The starting design is a 71-residue minibinder with three helices, set against the hydrophobic surface binding protein A-domain-containing protein of Mycena metata. All structures here are computed rather than measured, and each effect comes from comparing predicted interfaces.

Target sequence: MVQLPTLSLLSLSLSFLFARGYSISFKRSAVQLETDISTVAAEISSLDTQVTAFPATGGSLLQVLATHTAITNLEGGITTATTDLVAAGPLDEVNATAIVTALQDLVPVFLDALNKLSIKEPSVAAASSAGKALFLSDLKNLKAATDLFLEDLAAAVPPDLQEEVREIQEELDGGFGTAITAYS

Starting binder: NDFLKEKAKKLQSSFIELINSGPDDESKEEFKEILREEMKAVKEHVDDEDDEDVKRFLLIMELILEALSEN

Modelled complex:
């Protein structure tokens, strides 16, 4: 059982109460964005774990549903990150570097999950044609959310980081393309 | 649109709670009837069955129905 420090939670709550309506909301938006990226990282890892465990043959309907849930949780996390990115506005060099670095660390795991989903399409389709069709819809929605976030991120980072964001999007587009083709 | 997405989430959550409870056949059949009634209601109230949100809702319900029909 992991226990959060009670004093740290109280300190954050008090700071929020005292700073209500001030420029603190700008700082909280940047902190919130970093928290959102950590959530997305956990959701990507959860999806990758779920798809890794999905059998190459003989997948179950419960595994199909669990994988669907992991994909939609990730889409939701990315959508939340987009909302908070827009609220934060332009990112300074330090914050932008931290976020782009965190995203670069996510890319291999995200691509692994997409690749494994692609490879396991026959097992999904054999388990449920409805499951296959659902995963196609899930992948298209996830790609759209990911593209929107990265487009907004590219607009928010300083010019020296725009190429890194574009490269992240290009890599992920490749993975999405492969997986969407497999489920089409 | 948001209505169907939220309804699908609630029904999926209810299904997971049901399965985690170790349900008997009667409980499974009762839940299946709920899903069938929800699918019927959605089909009767939509103007376009090719709507992506409607298709997605129905796919999720079909998947859950299939899962409840396994031994």
């Amino acid at each position: 059982m992991v226990q959060l420090p009670t004093l740290s939670l109280l300190s954050l709550s008090l700071s929020f109460l005292f700073a209500r309506g001030y420029s603190i909301s700008f700082k909280r938006s940047a902190v919130q964005l970093e928290t959102d990226i950590s959530t997305v990282a956990a959701e990507i890892s959860s999806l990758d774990t779920q798809v890794t465990a999905f059998p190459a043959t003989g997948g179950s309907l419960l595994q199909v549903l669990a994988t669907h849930t992991a994909i939609t949780n990730l889409e939701g996390g990315i959508t939340t990150a987009t909302t908070d990115l827009v609220a934060a506005g332009p990112l300074d060099e330090v914050n932008a570097t931290a976020i782009v670095t965190a995203l670069q660390d996510l890319v291999p795991v995200f691509l692994d999950a997409l690749n494994k989903l692609s490879i396991k399409e026959p097992s999904v389709a054999a388990a449920s044609s409805a499951g296959k069709a659902l995963f196609l819809s899930d992948l298209k929605n996830l790609k759209a959310a990911t593209d929107l976030f990265l487009e907004d991120l590219a607009a928010a980072v300083p010019p020296d980081l725009q190429e890194e964001v574009r490269e992240i999007q290009e890599e992920l587009d490749g993975g999405f393309g492969t997986a969407i083709t497999a489920y089409s | 649109n948001d209505f169907l997405k939220e309804k699908a989430k609630k029904l999926q959550s209810s299904f997971i709670e049901l399965i985690n409870s170790g349900p008997d056949d009667e409980s499974k059949e009762e839940f299946k009837e709920i899903l069938r009634e929800e699918m019927k209601a959605v089909k009767e109230h939509v103007d376009d069955e090719d709507d992506e949100d409607v298709k997605r809702f129905l796919l999720i319900m079909e998947l859950i129905l299939e899962a409840l029909s396994e031994n």

The binder's third helix makes most of the contact. Its L59, I60, L63, I64 and A67 cover a largely nonpolar target patch that includes L61, V64, L65, A130, A133 and L134. Binder R56 and E66 form polar links at either end, and the first helix contributes Q12 and F15. Each mutant is built on the incumbent, the best design so far, and compared with it.

The first mutant changes N to L at position 1, K to Q at position 5 and I to A at position 60. Of these, only I60 touches the target, at H68 and L134. The mutant is predicted to bind far less strongly than the incumbent, and it cannot be placed reliably. Alanine may leave too little side chain at the interface, though the other edits could share the blame.

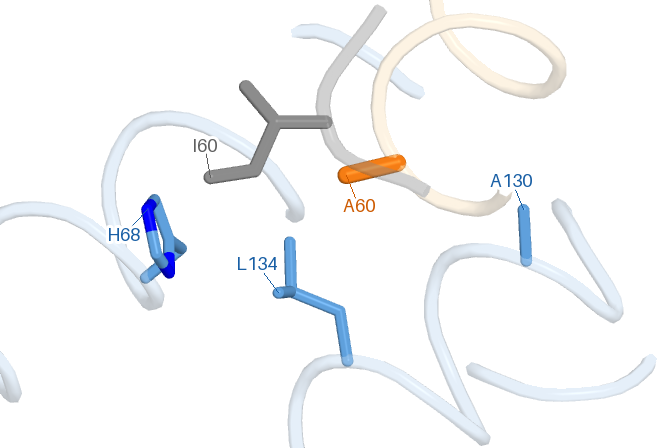
I to A at position 60, overlaid on the earlier pose near target H68, A130 and L134, with the old side chain gray, the new one orange and target residues blue. Each close-up shows one of several predicted models, with close polar atoms joined by dashes; the text follows the consensus of the predictions, so the two can differ.

Next come R to Q at position 56, I to V at position 60 and A to V at position 67. R56 hydrogen-bonds to target S137 and forms a salt bridge with D138, I60 meets target H68 and L134, and A67 rests on target L61. This form performs worse in the prediction. V60 keeps the same partners and V67 adds target L62. Q56 touches target L134 and hydrogen-bonds to S137 and D138, but it is neutral, and losing the salt bridge is a plausible cost.

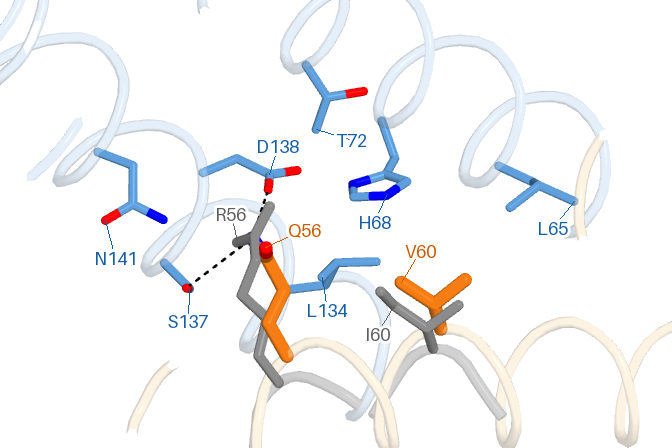
R to Q at position 56 and I to V at position 60, near target H68, L134, S137 and D138.

Another mutant has K to I at position 9, which has no lasting target contact, and R to K at position 56, the partner of target S137 and D138. The change is predicted to hurt binding. I9 stays clear of the target. K56 keeps the salt bridge and touches target L134, but gives up the hydrogen bond to S137. Either edit could be responsible.

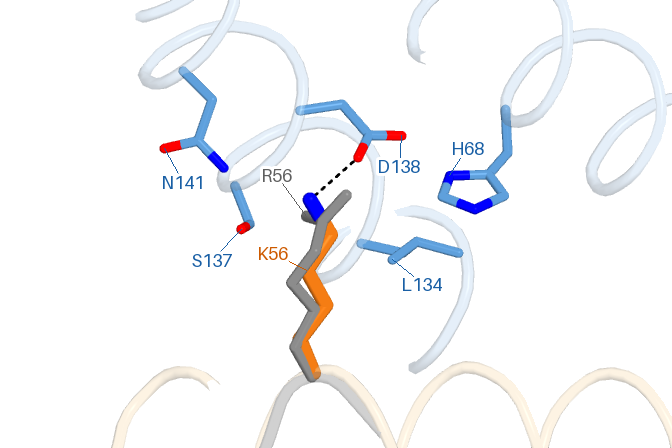
R to K at position 56, with the old binder overlaid on the new pose, near target L134, S137 and D138.

The next edits are F to Y at position 15, E to R at position 66 and E to D at position 70. F15 lies against target L62 and L65, E66 hydrogen-bonds to target S128, and E70 touches target L61. Predicted binding is much weaker, and no dependable pose emerges. A hydroxyl among leucines or the reversed charge could be unwelcome, but there are no contacts to check.

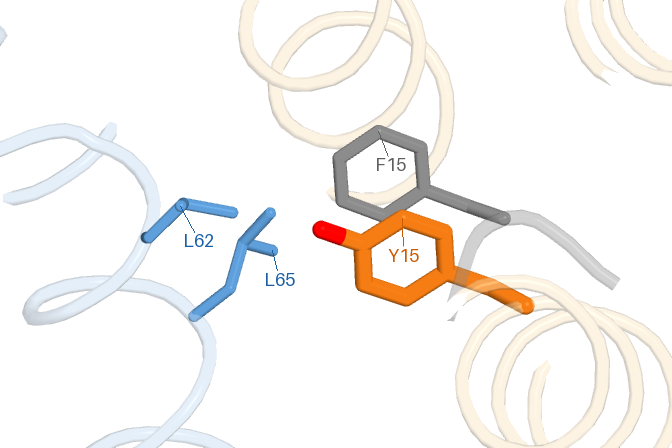
F to Y at position 15, beside target L62 and L65.

Now take E to N at position 52, R to K at position 56 and L to I at position 63. E52 makes no steady contact, R56 engages target S137 and D138, and L63 sits on target L61, V64 and L65. This form is predicted to outperform the incumbent and replaces it. N52 stays free, and K56 again meets target L134 and D138. I63 leaves target V64 but adds A130, G131 and L134, while binder Q12 bonds to target T69 and binder E62 reaches target A130. Because lysine at 56 also appeared in a weaker mutant, the likelier source of the gain is I63, which spans both sides of the nonpolar patch.

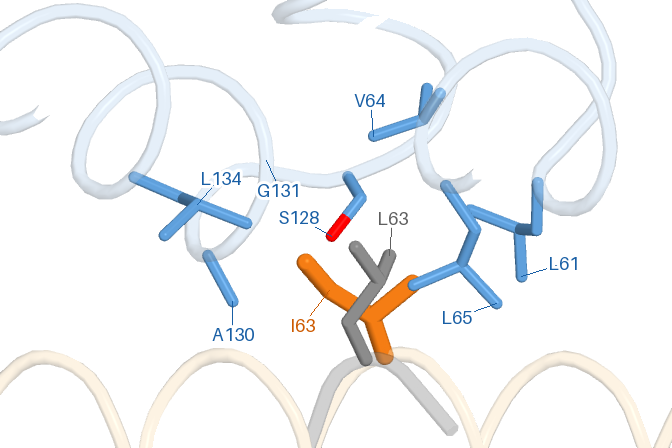
L to I at position 63, among target L61, V64, L65, A130, G131 and L134.

On this new background come N to L at position 1, away from the target, and I to A at position 60, which contacts target H68 and L134. The pair is predicted to hurt binding severely, and the pose is again uncertain. The edit at position 5 is therefore not needed for such a drop. Alanine at 60 is the natural suspect, although it is not tested alone.

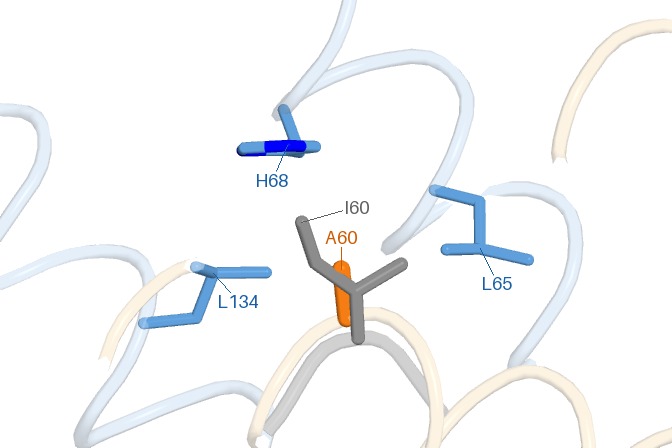
I to A at position 60, near target L65, H68 and L134.

The following mutant carries Q to M at position 12, L to I at position 59 and E to K at position 62. Q12 lies against target L65 and hydrogen-bonds to its backbone and to T69. L59 covers target A130, A133 and L134, and E62 touches target A130. Modelled binding is far weaker. M12 keeps only the packing, I59 keeps only target A130, and K62 loses contact. Binder I63 also slips off target G131 and L134, and binder E66 releases target S128. A new salt bridge from binder K5 to target E75 apparently cannot offset such widespread loosening.

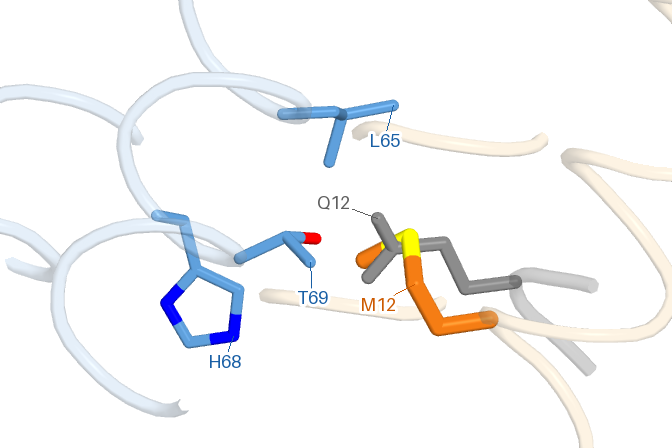
Q to M at position 12, near target L65, H68 and T69.

Then come E to F at position 49, in a loop off the interface, and I to M at position 64, which rests on target L65. This form does better in the prediction and becomes the incumbent. F49 does not engage the target, and M64 still meets target L65. Flexible methionine may fit that leucine more comfortably, but the unchanged contacts leave the gain unexplained.

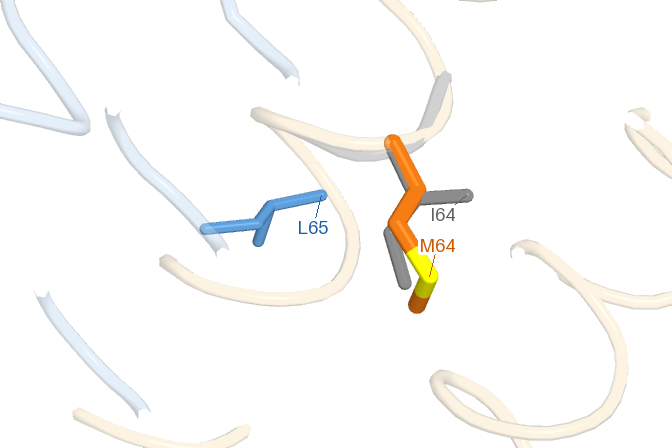
I to M at position 64, beside target L65.

The next mutant combines S to Q at position 14, I to T at position 60 and E to Q at position 66. S14 has no target partner, I60 meets target H68 and L134, and E66 bonds to target S128. The change is predicted to help binding, and all three edits are carried forward. Q14 stays free, Q66 keeps the hydrogen bond, and T60 only grazes target L65, H68 and L134. Binder N52 now hydrogen-bonds to target S137 and N141, and binder K56 settles against target D138. A smaller, more polar residue at 60 may let this end of the helix seat more closely.

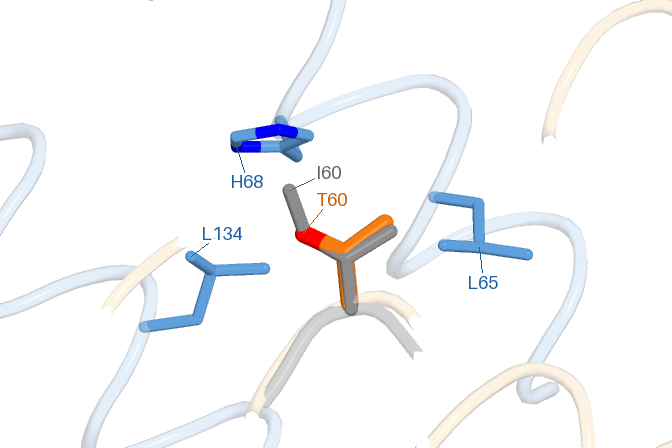
I to T at position 60, near target L65, H68 and L134.

Consider T to I at position 60, E to Q at position 62 and A to L at position 67. T60 brushes target L65, H68 and L134, E62 touches target A130, and A67 touches target L61. The mutant is expected to bind far less strongly. I60 presses on target H68 and L134, L67 reaches target L61 and L62, binder Q66 meets target L61, and Q62 only skims target A130. Binder N52 loses its hydrogen bonds, and binder K56 no longer lies against target D138. The added bulk may pry the helix's polar end away.

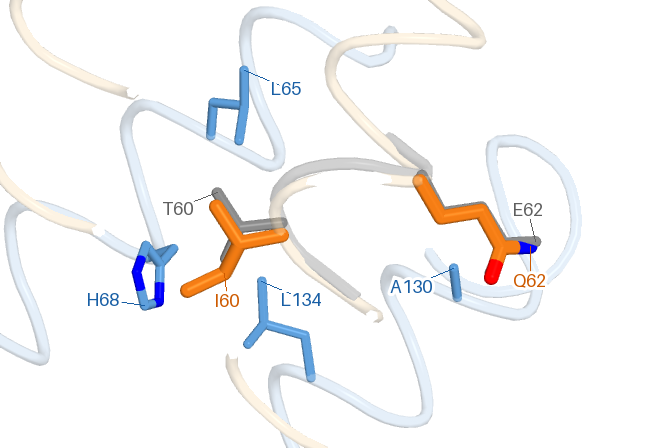
T to I at position 60 and E to Q at position 62, near target L65, H68, A130 and L134.

The edits K to Q at position 5 and E to D at position 44 both involve residues with no steady target contact. This form is predicted to perform worse. Neither new residue engages the target, yet binder K56 loses its packing against target D138 and a hydrogen bond that it makes to target N141 in the incumbent. The effect seems indirect.

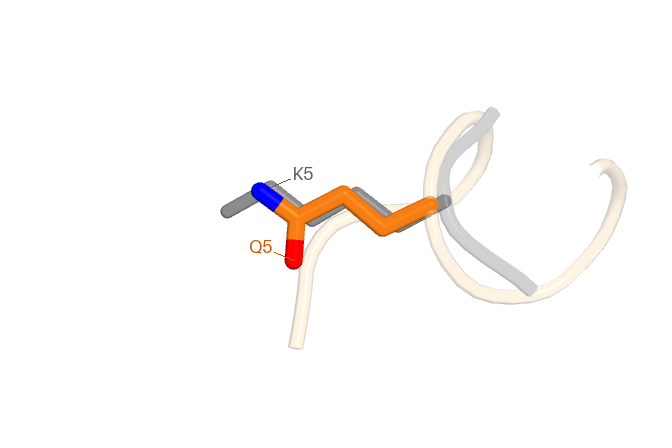
K to Q at position 5, with no target residue close enough to be drawn.

Another mutant has K to Q at position 5, N to R at position 20 and T to A at position 60. Only T60 touches the target, lightly, at L65, H68 and L134. The change is computed to hurt binding greatly. Q5 grazes target T72, R20 stays free, and A60 brushes target L65 and L134 but misses H68. Binder K56 again loses its bond to target N141. Every mutant with alanine at 60 has fared badly, which suggests that it is too small, though other edits always accompany it.

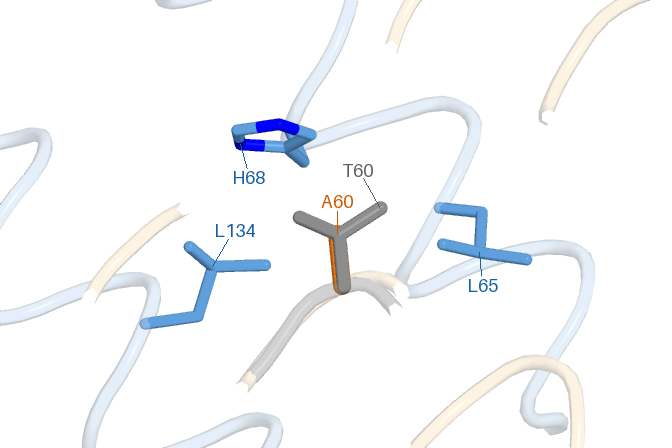
T to A at position 60, near target L65, H68 and L134.

Next are I to F at position 19, T to V at position 60 and I to M at position 63. I19 skims target L62, T60 sits lightly by target L65, H68 and L134, and I63 spans target L61, L65, A130, G131 and L134. Predicted binding falls far below the incumbent's. F19 and V60 make fuller contact and binder Q66 reaches target L61, while M63 trades target L61 for V64. Binder N52 and K56 lose their hydrogen bonds to the target's S137 and N141 region. As before, extra nonpolar contact seems a poor exchange for these polar links.

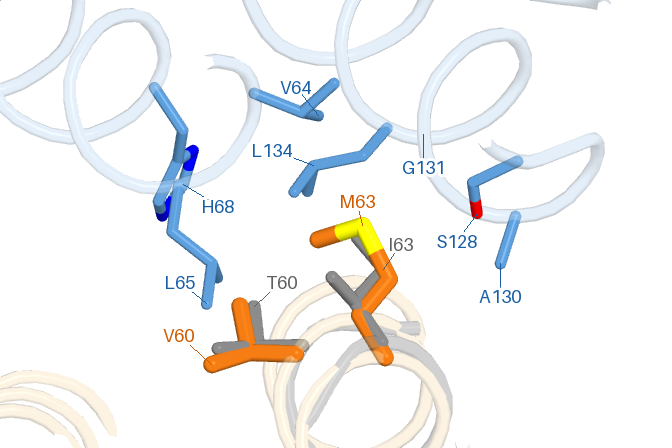
I to M at position 63 and T to V at position 60, near target V64, L65, H68, A130 and L134.

The following edits are L to H at position 59, E to I at position 62 and I to Y at position 63. All three old residues touch target A130, with L59 and I63 also covering L134. The new form performs far worse in the prediction and finds no trustworthy placement. Rings with polar groups probably fit poorly where aliphatic side chains lay against the target's small alanines and glycine.

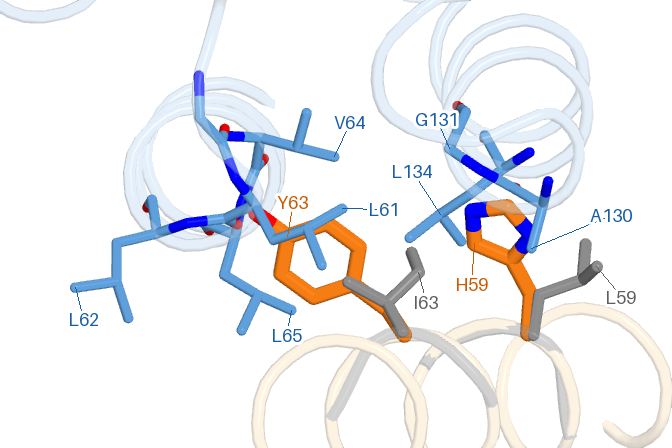
I to Y at position 63 and L to H at position 59, overlaid on the earlier pose near target L61, L65, A130, G131 and L134.

A further mutant pairs K to Q at position 5 with M to R at position 39, both without lasting target contacts. The change is predicted to hurt binding. The new residues remain off the interface, and binder K56 once more loses its packing on target D138 and its bond to N141. The recurrence points toward the shared edit at position 5, but the contacts offer no mechanism.

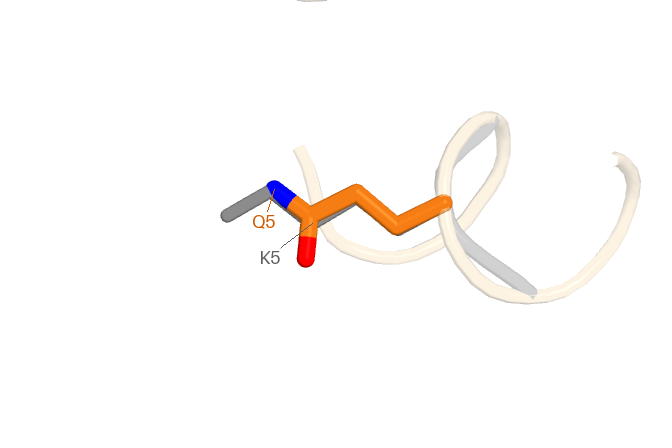
K to Q at position 5, with no target residue near enough to show.

Now come L to P at position 59 and I to R at position 63, the residues that together cover the target patch from L61 and L65 across to A133 and L134. The mutant is predicted to bind far less strongly, with no credible pose. Proline tends to break a helix, and arginine would bury a charge among nonpolar groups, so either could disrupt the interface.

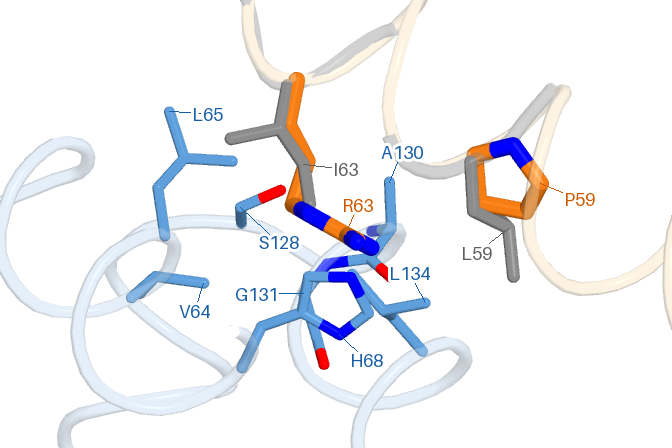
I to R at position 63 and L to P at position 59, overlaid on the earlier pose near target V64, L65, A130 and L134.

Another set is K to N at position 56, L to Y at position 59 and Q to N at position 66. K56 engages target L134, S137, D138 and N141, L59 covers target A130, A133 and L134, and Q66 bonds to target S128. This form is predicted to perform worse. Y59 keeps the leucine's partners. N56 touches target L134 and bonds to S137 but forms no salt bridge, and N66 merely brushes target L61. Binder N52 loses its hydrogen bonds, and binder I63 leaves target L134. The asparagines are probably too short to preserve the links at both ends.

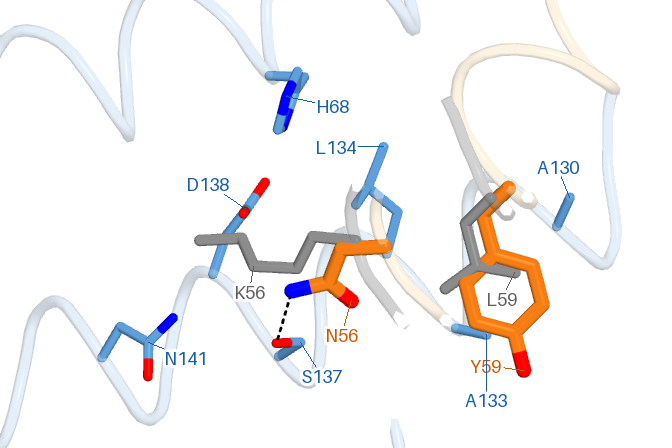
K to N at position 56 and L to Y at position 59, near target A130, A133, L134, S137 and D138.

The best design overall is thus the incumbent, which differs from the start by Q14, F49, N52, K56, T60, I63, M64 and Q66. It is predicted to bind far better than the starting design, with a confidently modelled interface.

Final binder: NDFLKEKAKKLQSQFIELINSGPDDESKEEFKEILREEMKAVKEHVDDFDDNDVKKFLLTMEIMLQALSEN

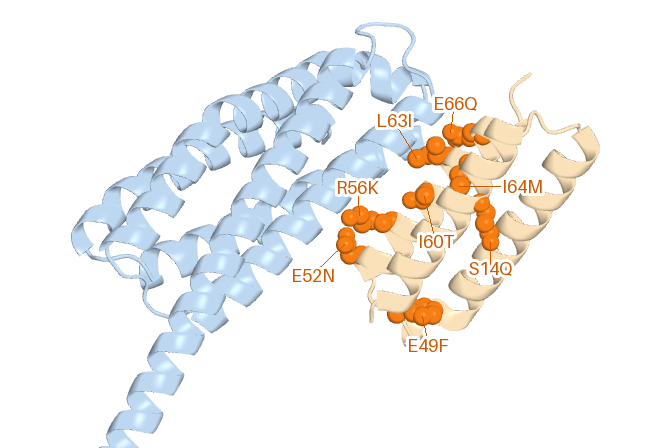
The final complex, with the target pale blue, the binder pale orange and the side chains that differ from the start as orange spheres.

For this target, the predictions favor a nonpolar center held by polar links at its edges. Binder L59 and I63 supply the aliphatic side chains that cover target L61, L65 and the stretch from A130 to L134. Binder F15 and M64 add hydrophobic contact with target L65, a small A67 rests on target L61, and E62 lies against target A130. At the edges, the favored arrangement has a positive residue at binder position 56 for target D138, N52 for target S137 and N141, Q66 for target S128, and Q12 for target T69 and the L65 backbone. Position 60 appears best served by a modest, polar threonine.

Since edits always came in groups, these preferences are inferences. The predictions discourage proline, charges and polar rings at binder positions 59 and 63, alanine at 60, a neutral residue at 56, glutamine in place of K5, and added bulk that comes at the expense of the hydrogen bonds to target S137 and N141.